The target is the sigma factor-binding protein Crl from Vibrio vulnificus.

Target sequence: MSEVTNNPTHNRLLAKLRAMGPYLRDPQSKEGLYYFDCLSVCIDDRKSPELREFWGWWMELEATEGGFTANYHIGKYDVEGNWLDLAIPKNALEEVNKTQNCFHLKLVKTLEENFQLSVAYHEQSVEFV

Starting minibinder sequence: SKLKKELKRAIFILQRYPDDGKLDKDYIEFLEKLLKKVKKSGKFSKEDIEFLERKIQFFKSLQ

A model of the two together, with the target as the first chain:
């Protein structure tokens, strides 16, 4: 039986993931586990630029037998760049979901078109609202 | 150093900011002033300077 899937090497996968946009963090990624983060919306843009904090998300993409599992986390990125597991208020949730959904659709398309690999949400992942 | 911290923070934010998001004018002006200080100092890498330049132009083009 010939292989019809294009199972990527780590380096081929990284090249495609990097091309999707700015969100991949190479130093926090390794074969089988790829890390992404995004600062979706400023909490208070009345503050001086250097003091601003953001609502956003990070995601771990874990390899499985026939694809990947995406595990998203939403919360706060403070002035020092630390992530905090805090509930996002309703007035910000739409923009966080928008950025996450936009990225997720690109991710699914990229992996399916280039490698015939599927993406599923992890059981613990946040989903679109 | 204050300038080094400002540059590191700006790079952190710009690396993670949405491709289709808009930066407000105050933040873009801050980045332009930061770029001038960084260039004048002569102490920062060409790579960081070019990254900051590219991001400023990208977000200005979205305005």
């Amino acid at each position: 039986m010939s292989e019809v899937t294009n199972n990527p090497t780590h380096n081929r996968l990284l090249a495609k993931l990097r091309a999707m946009g700015p969100y991949l963090r190479d130093p926090q990624s390794k074969e089988g586990l790829y890390y992404f983060d995004c600062l979706s919306v400023c909490i208070d843009d009345r503050k001086s630029p250097e003091l601003r904090e953001f609502w956003g998300w990070w995601m771990e993409l874990e390899a499985t037998e026939g694809g990947f599992t995406a595990n998203y986390h939403i919360g706060k990125y403070d002035v020092e760049g630390n992530w905090l597991d805090l509930a996002i208020p309703k007035n910000a949730l739409e923009e966080v979901n928008k950025t996450q959904n936009c990225f997720h659709l690109k991710l699914v398309k990229t992996l399916e078109e280039n490698f015939q690999l599927s993406v599923a949400y992890h059981e613990q992942s946040v989903e679109f609202v | 150093s204050k300038l080094k911290k400002e540059l590191k923070r700006a790079i952190f934010i710009l690396q993670r900011y949405p491709d289709d998001g808009k930066l407000d004018k105050d933040y873009i002006e801050f980045l332009e002033k930061l770029l001038k200080k960084v260039k004048k100092s002569g102490k920062f890498s060409k790579e960081d300077i070019e990254f900051l330049e590219r991001k400023i132009q990208f977000f200005k083009s979205l305005q």

All structures here are computer models, and effects on binding are predicted from them, not measured.

Q: What do D19F and K55I do to the starting binder? Its loop residue Asp19 rests on target Pro22 and makes a backbone hydrogen bond to target Tyr23. Lys55, in binder helix 3, only grazes that proline.

A: The pair is predicted to bind far worse, so the starting design remains the current lead. Phe19 keeps both contacts and Ile55 has no lasting partner, while binder Phe12 slips from target Leu39 and Gly81 toward Tyr77. That rearrangement may contribute, but neither change can be blamed alone.

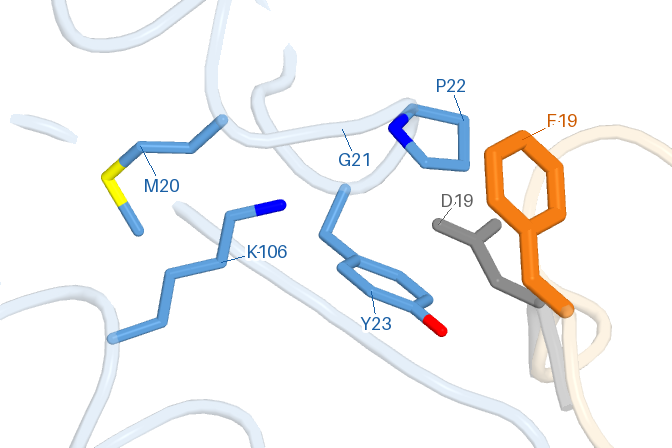
D19F near target Pro22, Tyr23 and Lys106, with the old side chain gray, the new one orange and target residues blue. Here and below, any dashes link polar atoms that lie close in one sampled model; only those that persist from model to model count as bonds in the text.

Q: How do I13Y and R16F fare in binder helix 1? Ile13 lies against target Leu39 and Phe54. Arg16 forms a salt bridge with target Asp37, touches Arg25 and Leu39, and shares a backbone hydrogen bond with that leucine.

A: This is expected to be a far weaker binder and is dropped. It cannot be placed reliably on the target. Crowding at position 13 and removal of the salt bridge are both plausible causes.

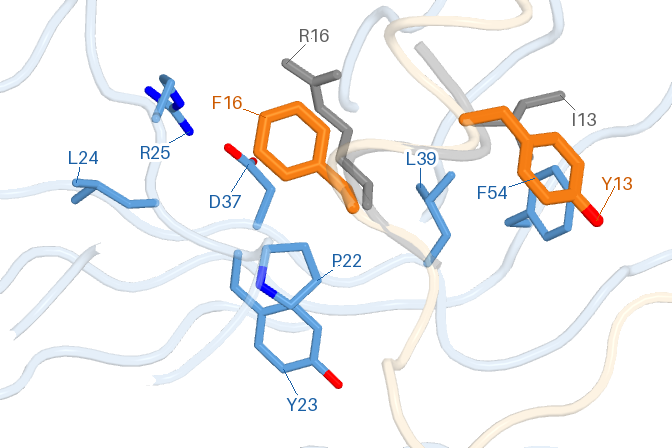
I13Y and R16F, shown with target Arg25, Asp37, Leu39 and Phe54.

Q: What about D19Y with E50D? Binder Asp19 meets target Pro22 and Tyr23, whereas binder Glu50, in helix 3, has no consistent partner.

A: Predicted binding is about the same, and the current lead stays. Tyr19 lies on target Gly21 and Pro22 without the bond to Tyr23, and binder Asp50 remains unengaged. An aromatic ring at position 19 is evidently not always costly.

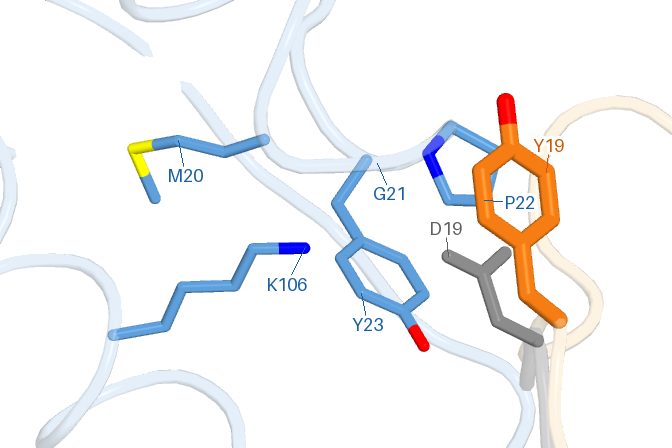
D19Y beside target Gly21, Pro22 and Tyr23.

Q: Tyr27, in binder helix 2, leans on target Pro49. What follows from Y27H?

A: The predicted effect is neutral, and the change is not kept. His27 still touches Pro49, suggesting that a smaller ring serves this contact about equally well.

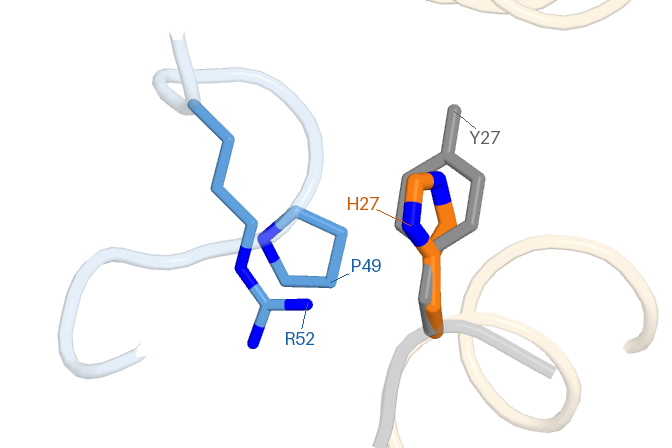
Y27H with target Pro49 and Arg52.

Q: Phe12, in binder helix 1, sits against target Leu39 and Gly81. What does F12W do?

A: It is expected to help, and this design becomes the current lead. Trp12 keeps both contacts and also reaches target Tyr77. Its larger double ring probably covers this largely nonpolar patch of strand more completely.

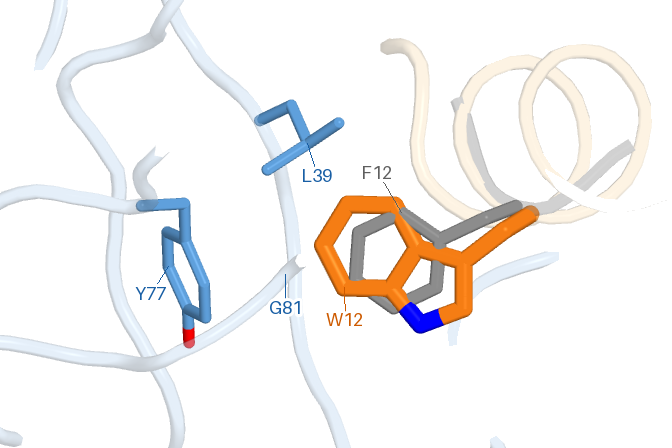
F12W among target Leu39, Tyr77 and Gly81.

Q: How do Q15E and D24N compare with the current lead? Gln15, in binder helix 1, hydrogen-bonds through its backbone to target Arg25. The binder's loop residue Asp24 forms a salt bridge with target Arg52.

A: The pair is slightly favored by the calculation, and both changes are carried forward. Glu15 retains the backbone bond, Asn24 hydrogen-bonds to target Asp45, and binder Asp26 takes over the bridge to Arg52. A neutral amide may suit the acidic Asp45, and glutamate may suit the nearby Arg25, but their contributions cannot be separated.

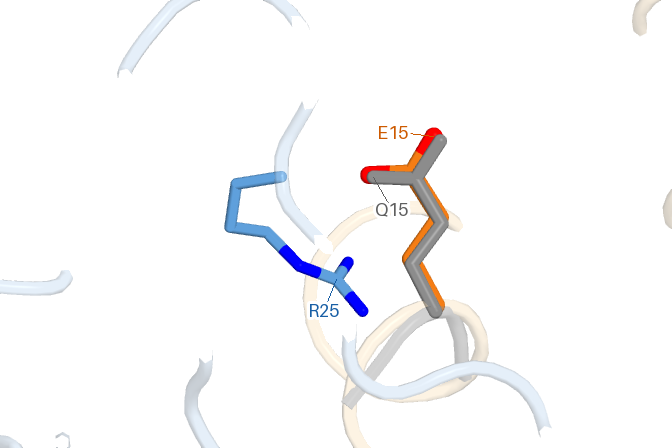
Q15E next to target Arg25.

Q: What happens with E15K and D19E? Binder Glu15 holds the backbone bond to target Arg25. In the current lead, Asp19 touches target Pro22, hydrogen-bonds to Tyr23 and forms a salt bridge with Lys106.

A: The calculation finds little difference, so neither is adopted. Lys15 keeps the backbone bond, which needs no particular side chain, and Glu19 still engages Tyr23 and Lys106. The charge at position 15 seems to matter little here.

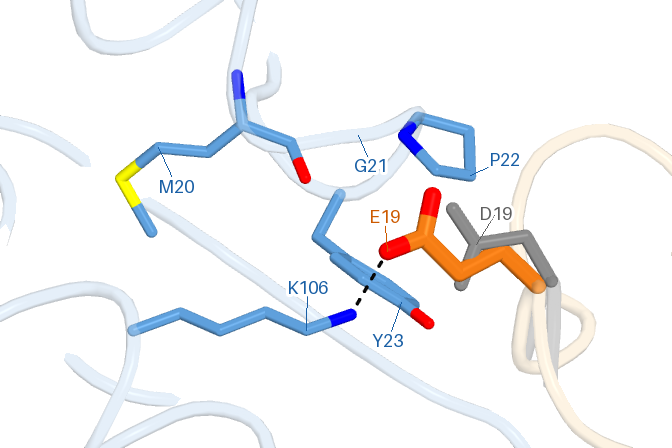
D19E near target Pro22, Tyr23 and Lys106.

Q: Binder Ile13 contacts target Leu39 and Phe54, and binder Glu15 bonds to target Arg25. What is the effect of I13F with E15Q?

A: The predicted effect is strongly negative, and the pair is discarded. Both positions keep their partners, but binder Pro18 loses target Thr99 and binder Asn24 loses target Asp45. The bulkier ring may nudge the binder out of place, although this step does not isolate it.

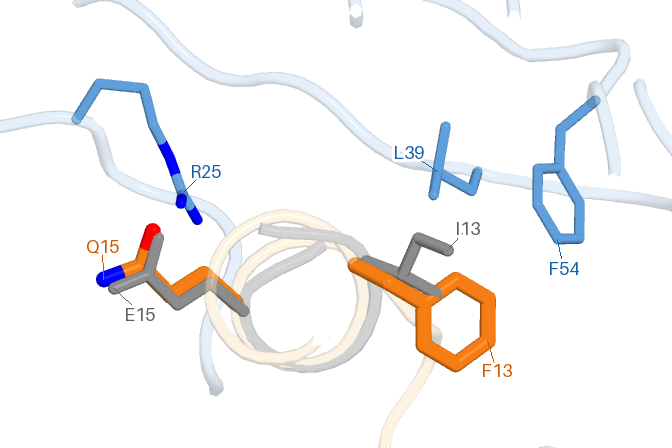
I13F and E15Q with target Arg25, Leu39 and Phe54.

Q: What do P18L and D19F do in the binder's loop? Pro18 rests against target Cys38 and Thr99, while Asp19 engages target Pro22, Tyr23 and Lys106.

A: The design is predicted to bind worse and is set aside. The binder shifts, bringing Leu18 onto target Pro22 and Tyr23 and Phe19 onto target Lys98. The hydrogen bond to target Asp45 and the bridges to target Arg52 and Lys106 disappear. Losing a rigid proline and a charge together may unsettle the loop.

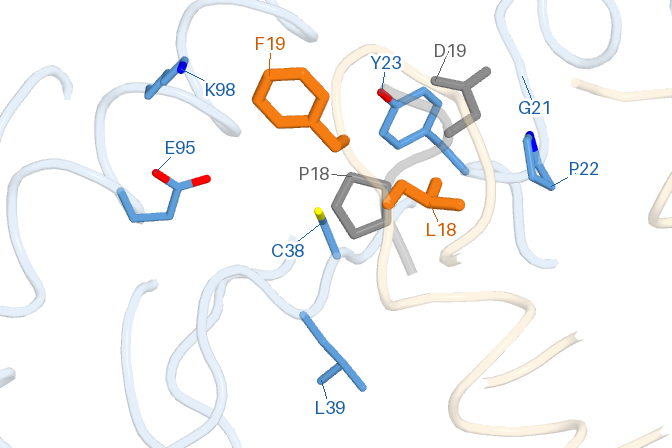
P18L and D19F near target Pro22, Tyr23, Cys38 and Lys98.

Q: How about E15Y with F30W? Binder Glu15 makes its backbone bond to target Arg25, and Phe30, in binder helix 2, touches target Pro49.

A: Together they are expected to hurt, so the current lead stands. Tyr15 keeps the bond and Trp30 spreads onto target Glu50, but the binder's loop loses its contact with target Thr99 and a hydrogen bond to target Tyr23. Those losses may outweigh the added surface.

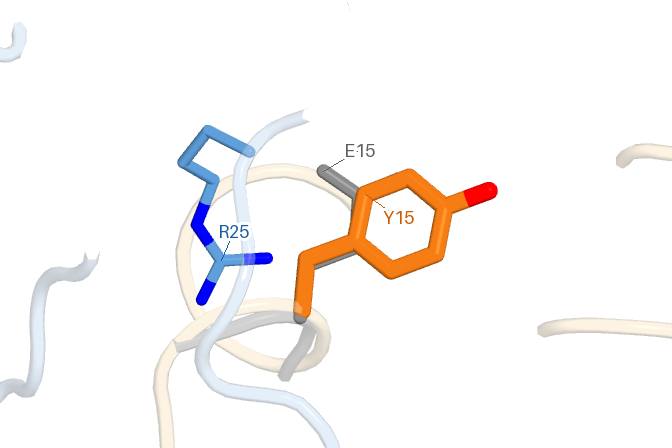
E15Y beside target Arg25.

Q: Binder Trp12 covers target Leu39, Tyr77 and Gly81, and the binder's loop residue Tyr17 meets target Phe54. What comes of W12F with Y17F?

A: A weaker binder is expected, and neither change is kept. Phe17 still meets Phe54, but Phe12 falls short of Tyr77. This mirrors the earlier F12W step and points to the smaller ring, though a cost from losing the Tyr17 hydroxyl is also possible.

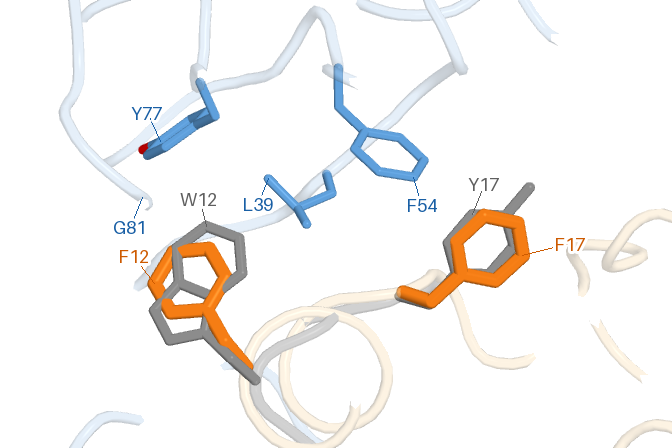
W12F and Y17F with target Leu39, Phe54, Tyr77 and Gly81.

Q: Binder Asn24 hydrogen-bonds to target Asp45. What does N24H do?

A: It is disfavored by the calculation, so Asn24 stays. His24 touches Asp45 without the hydrogen bond. The ring probably cannot present a donor in the geometry that the amide does.

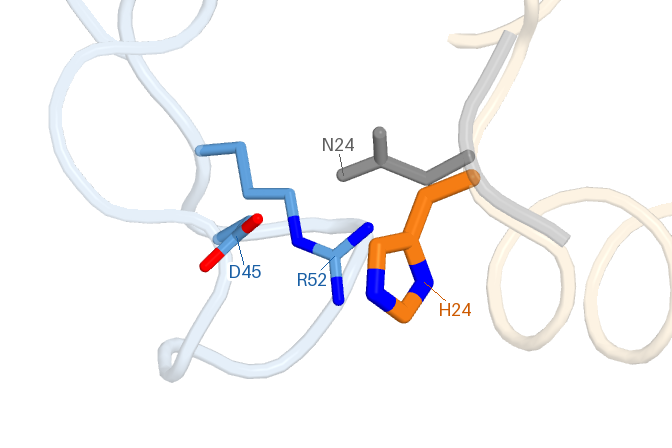
N24H near target Asp45 and Arg52.

Q: Glu6, in binder helix 1, has no persistent contact with the target. How does E6A fare?

A: Predicted binding hardly moves, and the change is left out. Ala6 has no regular partner either, which fits a position that contributes little in this design.

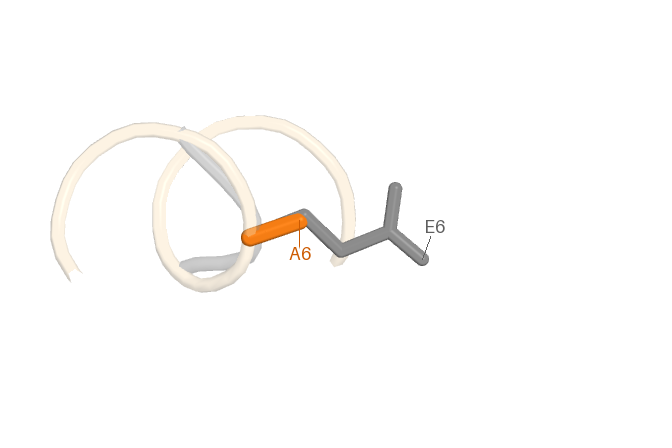
E6A, with no target residue near enough to be drawn.

Q: What results from I13V with N24S? Binder Ile13 sits on target Leu39 and Phe54, and binder Asn24 bonds to target Asp45.

A: The pair is predicted to bind about as well as the current lead, which is retained. Val13 keeps both hydrophobic partners, while Ser24 gives up the bond and just brushes target Arg52. A new salt bridge from binder Asp20 to target Lys106 may offset what is lost.

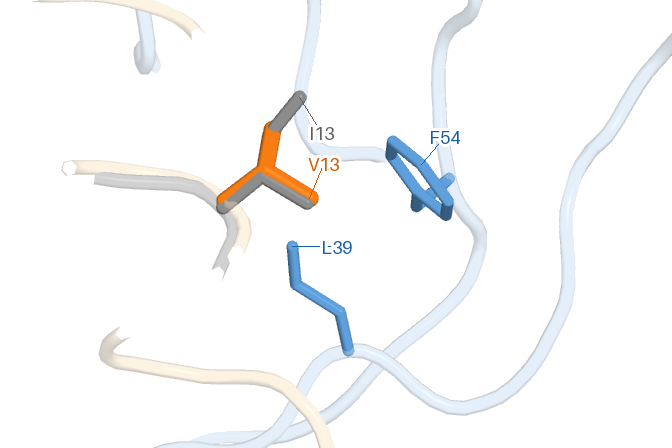
I13V against target Leu39 and Phe54.

Q: Binder Trp12 spans target Leu39, Tyr77 and Gly81, and Asp26, in binder helix 2, pairs with target Arg52. What do W12Y and D26Y do?

A: They are expected to hurt greatly and are dropped. Tyr12 misses Tyr77, and Tyr26 finds no stable contact to replace the salt bridge. Reduced aromatic coverage and the lost charge pair probably both contribute.

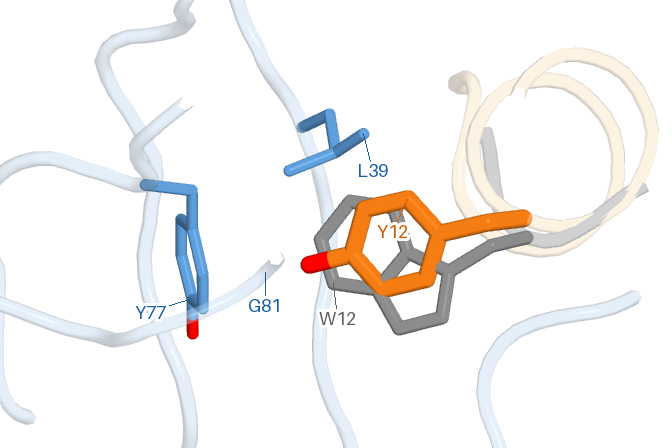
W12Y among target Leu39, Tyr77 and Gly81.

Q: What does I13V do alone, at the binder's contact with target Leu39 and Phe54?

A: It is predicted to bind far worse, so Ile13 stays. Val13 touches the same residues, but hydrogen bonds from binder Asp19 to target Tyr23 and from binder Asn24 to target Asp45 are lost. The shorter side chain may alter how the binder sits, depending on its surroundings. The contacts do not fully explain why valine is tolerated alongside N24S.

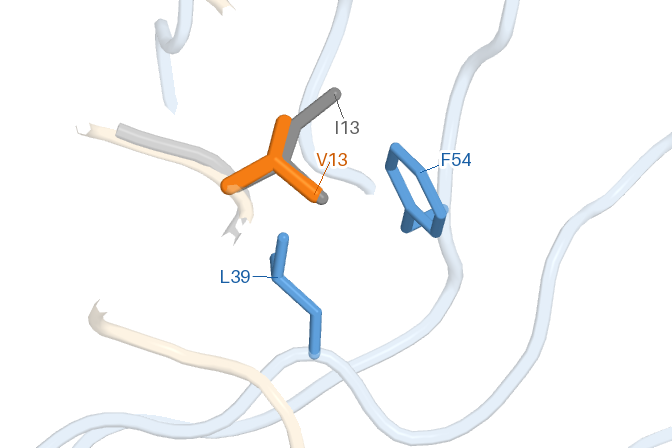
I13V with target Leu39 and Phe54.

Q: And D19E alone? Binder Asp19 contacts target Pro22, Tyr23 and Lys106.

A: The predicted effect is negligible, and the current lead is unchanged. Glu19 touches Pro22 and bonds through its backbone to Tyr23, but lacks the bridge to Lys106. That salt bridge appears dispensable, as exposed ones often are.

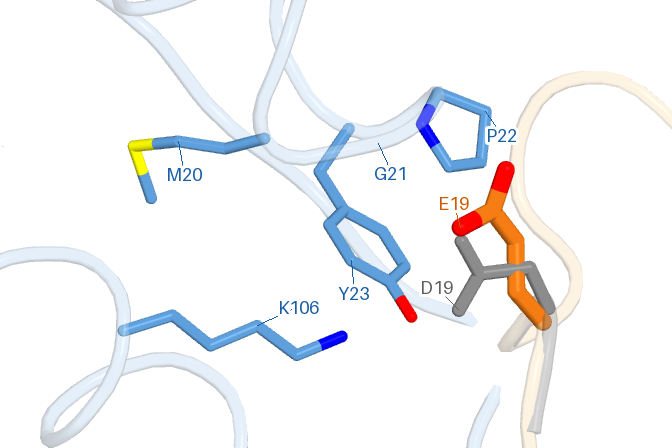
D19E alongside target Pro22, Tyr23 and Lys106.

Q: The binder's loop residue Asp20 only skims target Tyr23 and Cys102. What happens with D20F?

A: Binding is expected to stay much the same, and the change is not taken up. Phe20 settles against target Lys98, Thr99 and Cys102, while binder Asp19 loses a hydrogen bond to target Tyr23. The gain and the loss may cancel.

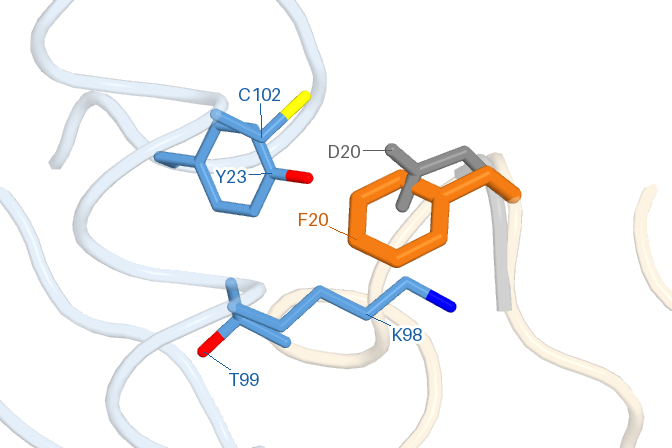
D20F near target Tyr23, Lys98, Thr99 and Cys102.

Q: What is the effect of A10M with Y27D? Ala10, in binder helix 1, has no regular target partner, and binder Tyr27 leans on target Pro49.

A: The predicted effect is positive, and both changes join the current lead. Met10 reaches target Pro49 and Glu50, while Asp27 keeps the Pro49 contact and adds a salt bridge to target Arg52. Binder Arg9 gains a hydrogen bond to the backbone of target Glu50, although binder Pro18 leaves target Cys38 and Thr99. Added nonpolar contact and charge pairing could each help, and neither change is tested alone.

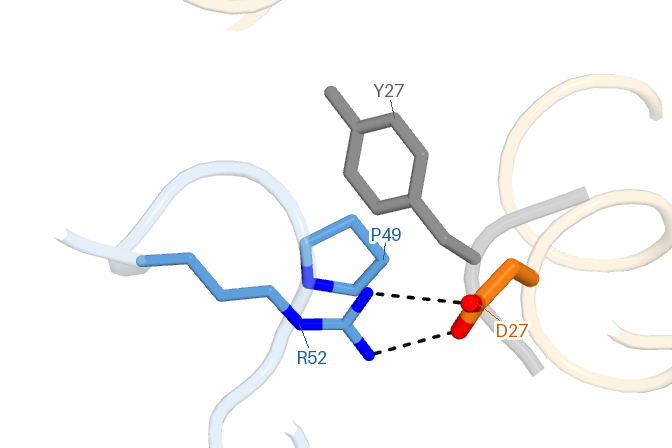
Y27D with target Pro49 and Arg52.

The best design overall carries A10M, F12W, Q15E, D24N and Y27D. Its interface is modelled with confidence, and it is expected to be a far stronger binder than the starting design.

Final sequence: SKLKKELKRMIWILERYPDDGKLNKDDIEFLEKLLKKVKKSGKFSKEDIEFLERKIQFFKSLQ

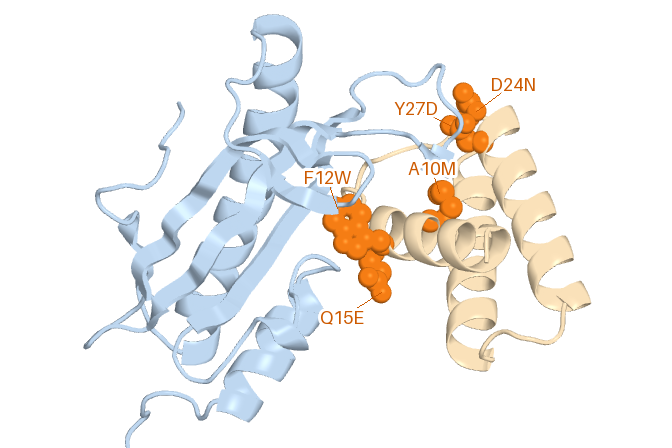
The whole final complex, with the target pale blue, the binder pale orange and side chains that differ from the start as orange spheres.

Against Crl, the predictions favor an interface built on binder helix 1. Position 12 does best with tryptophan, which reaches target Tyr77 as well as Leu39 and Gly81. Isoleucine is the safest choice at position 13, over target Leu39 and Phe54. Binder Arg9 bonds to the target backbone at Glu50, Arg52, Asp78 and Val79, and binder Arg16 pairs with target Asp37. Both arginines look important from their contacts, though neither is varied alone.

Around target Asp45, Pro49 and Arg52, the favored combination is methionine at binder position 10, asparagine at 24, aspartate at 26 and 27, and phenylalanine at 30. An acidic partner for Arg52 recurs in the favored designs, although the position supplying it moves. Binder positions 6, 15, 19 and 20 accept some substitutions with little predicted effect.

The predictions argue against smaller rings at binder position 12, valine alone at 13 and histidine at 24. Aromatic residues at 13, 16 or 26 and leucine at 18 also call for caution, though that evidence comes only from paired changes.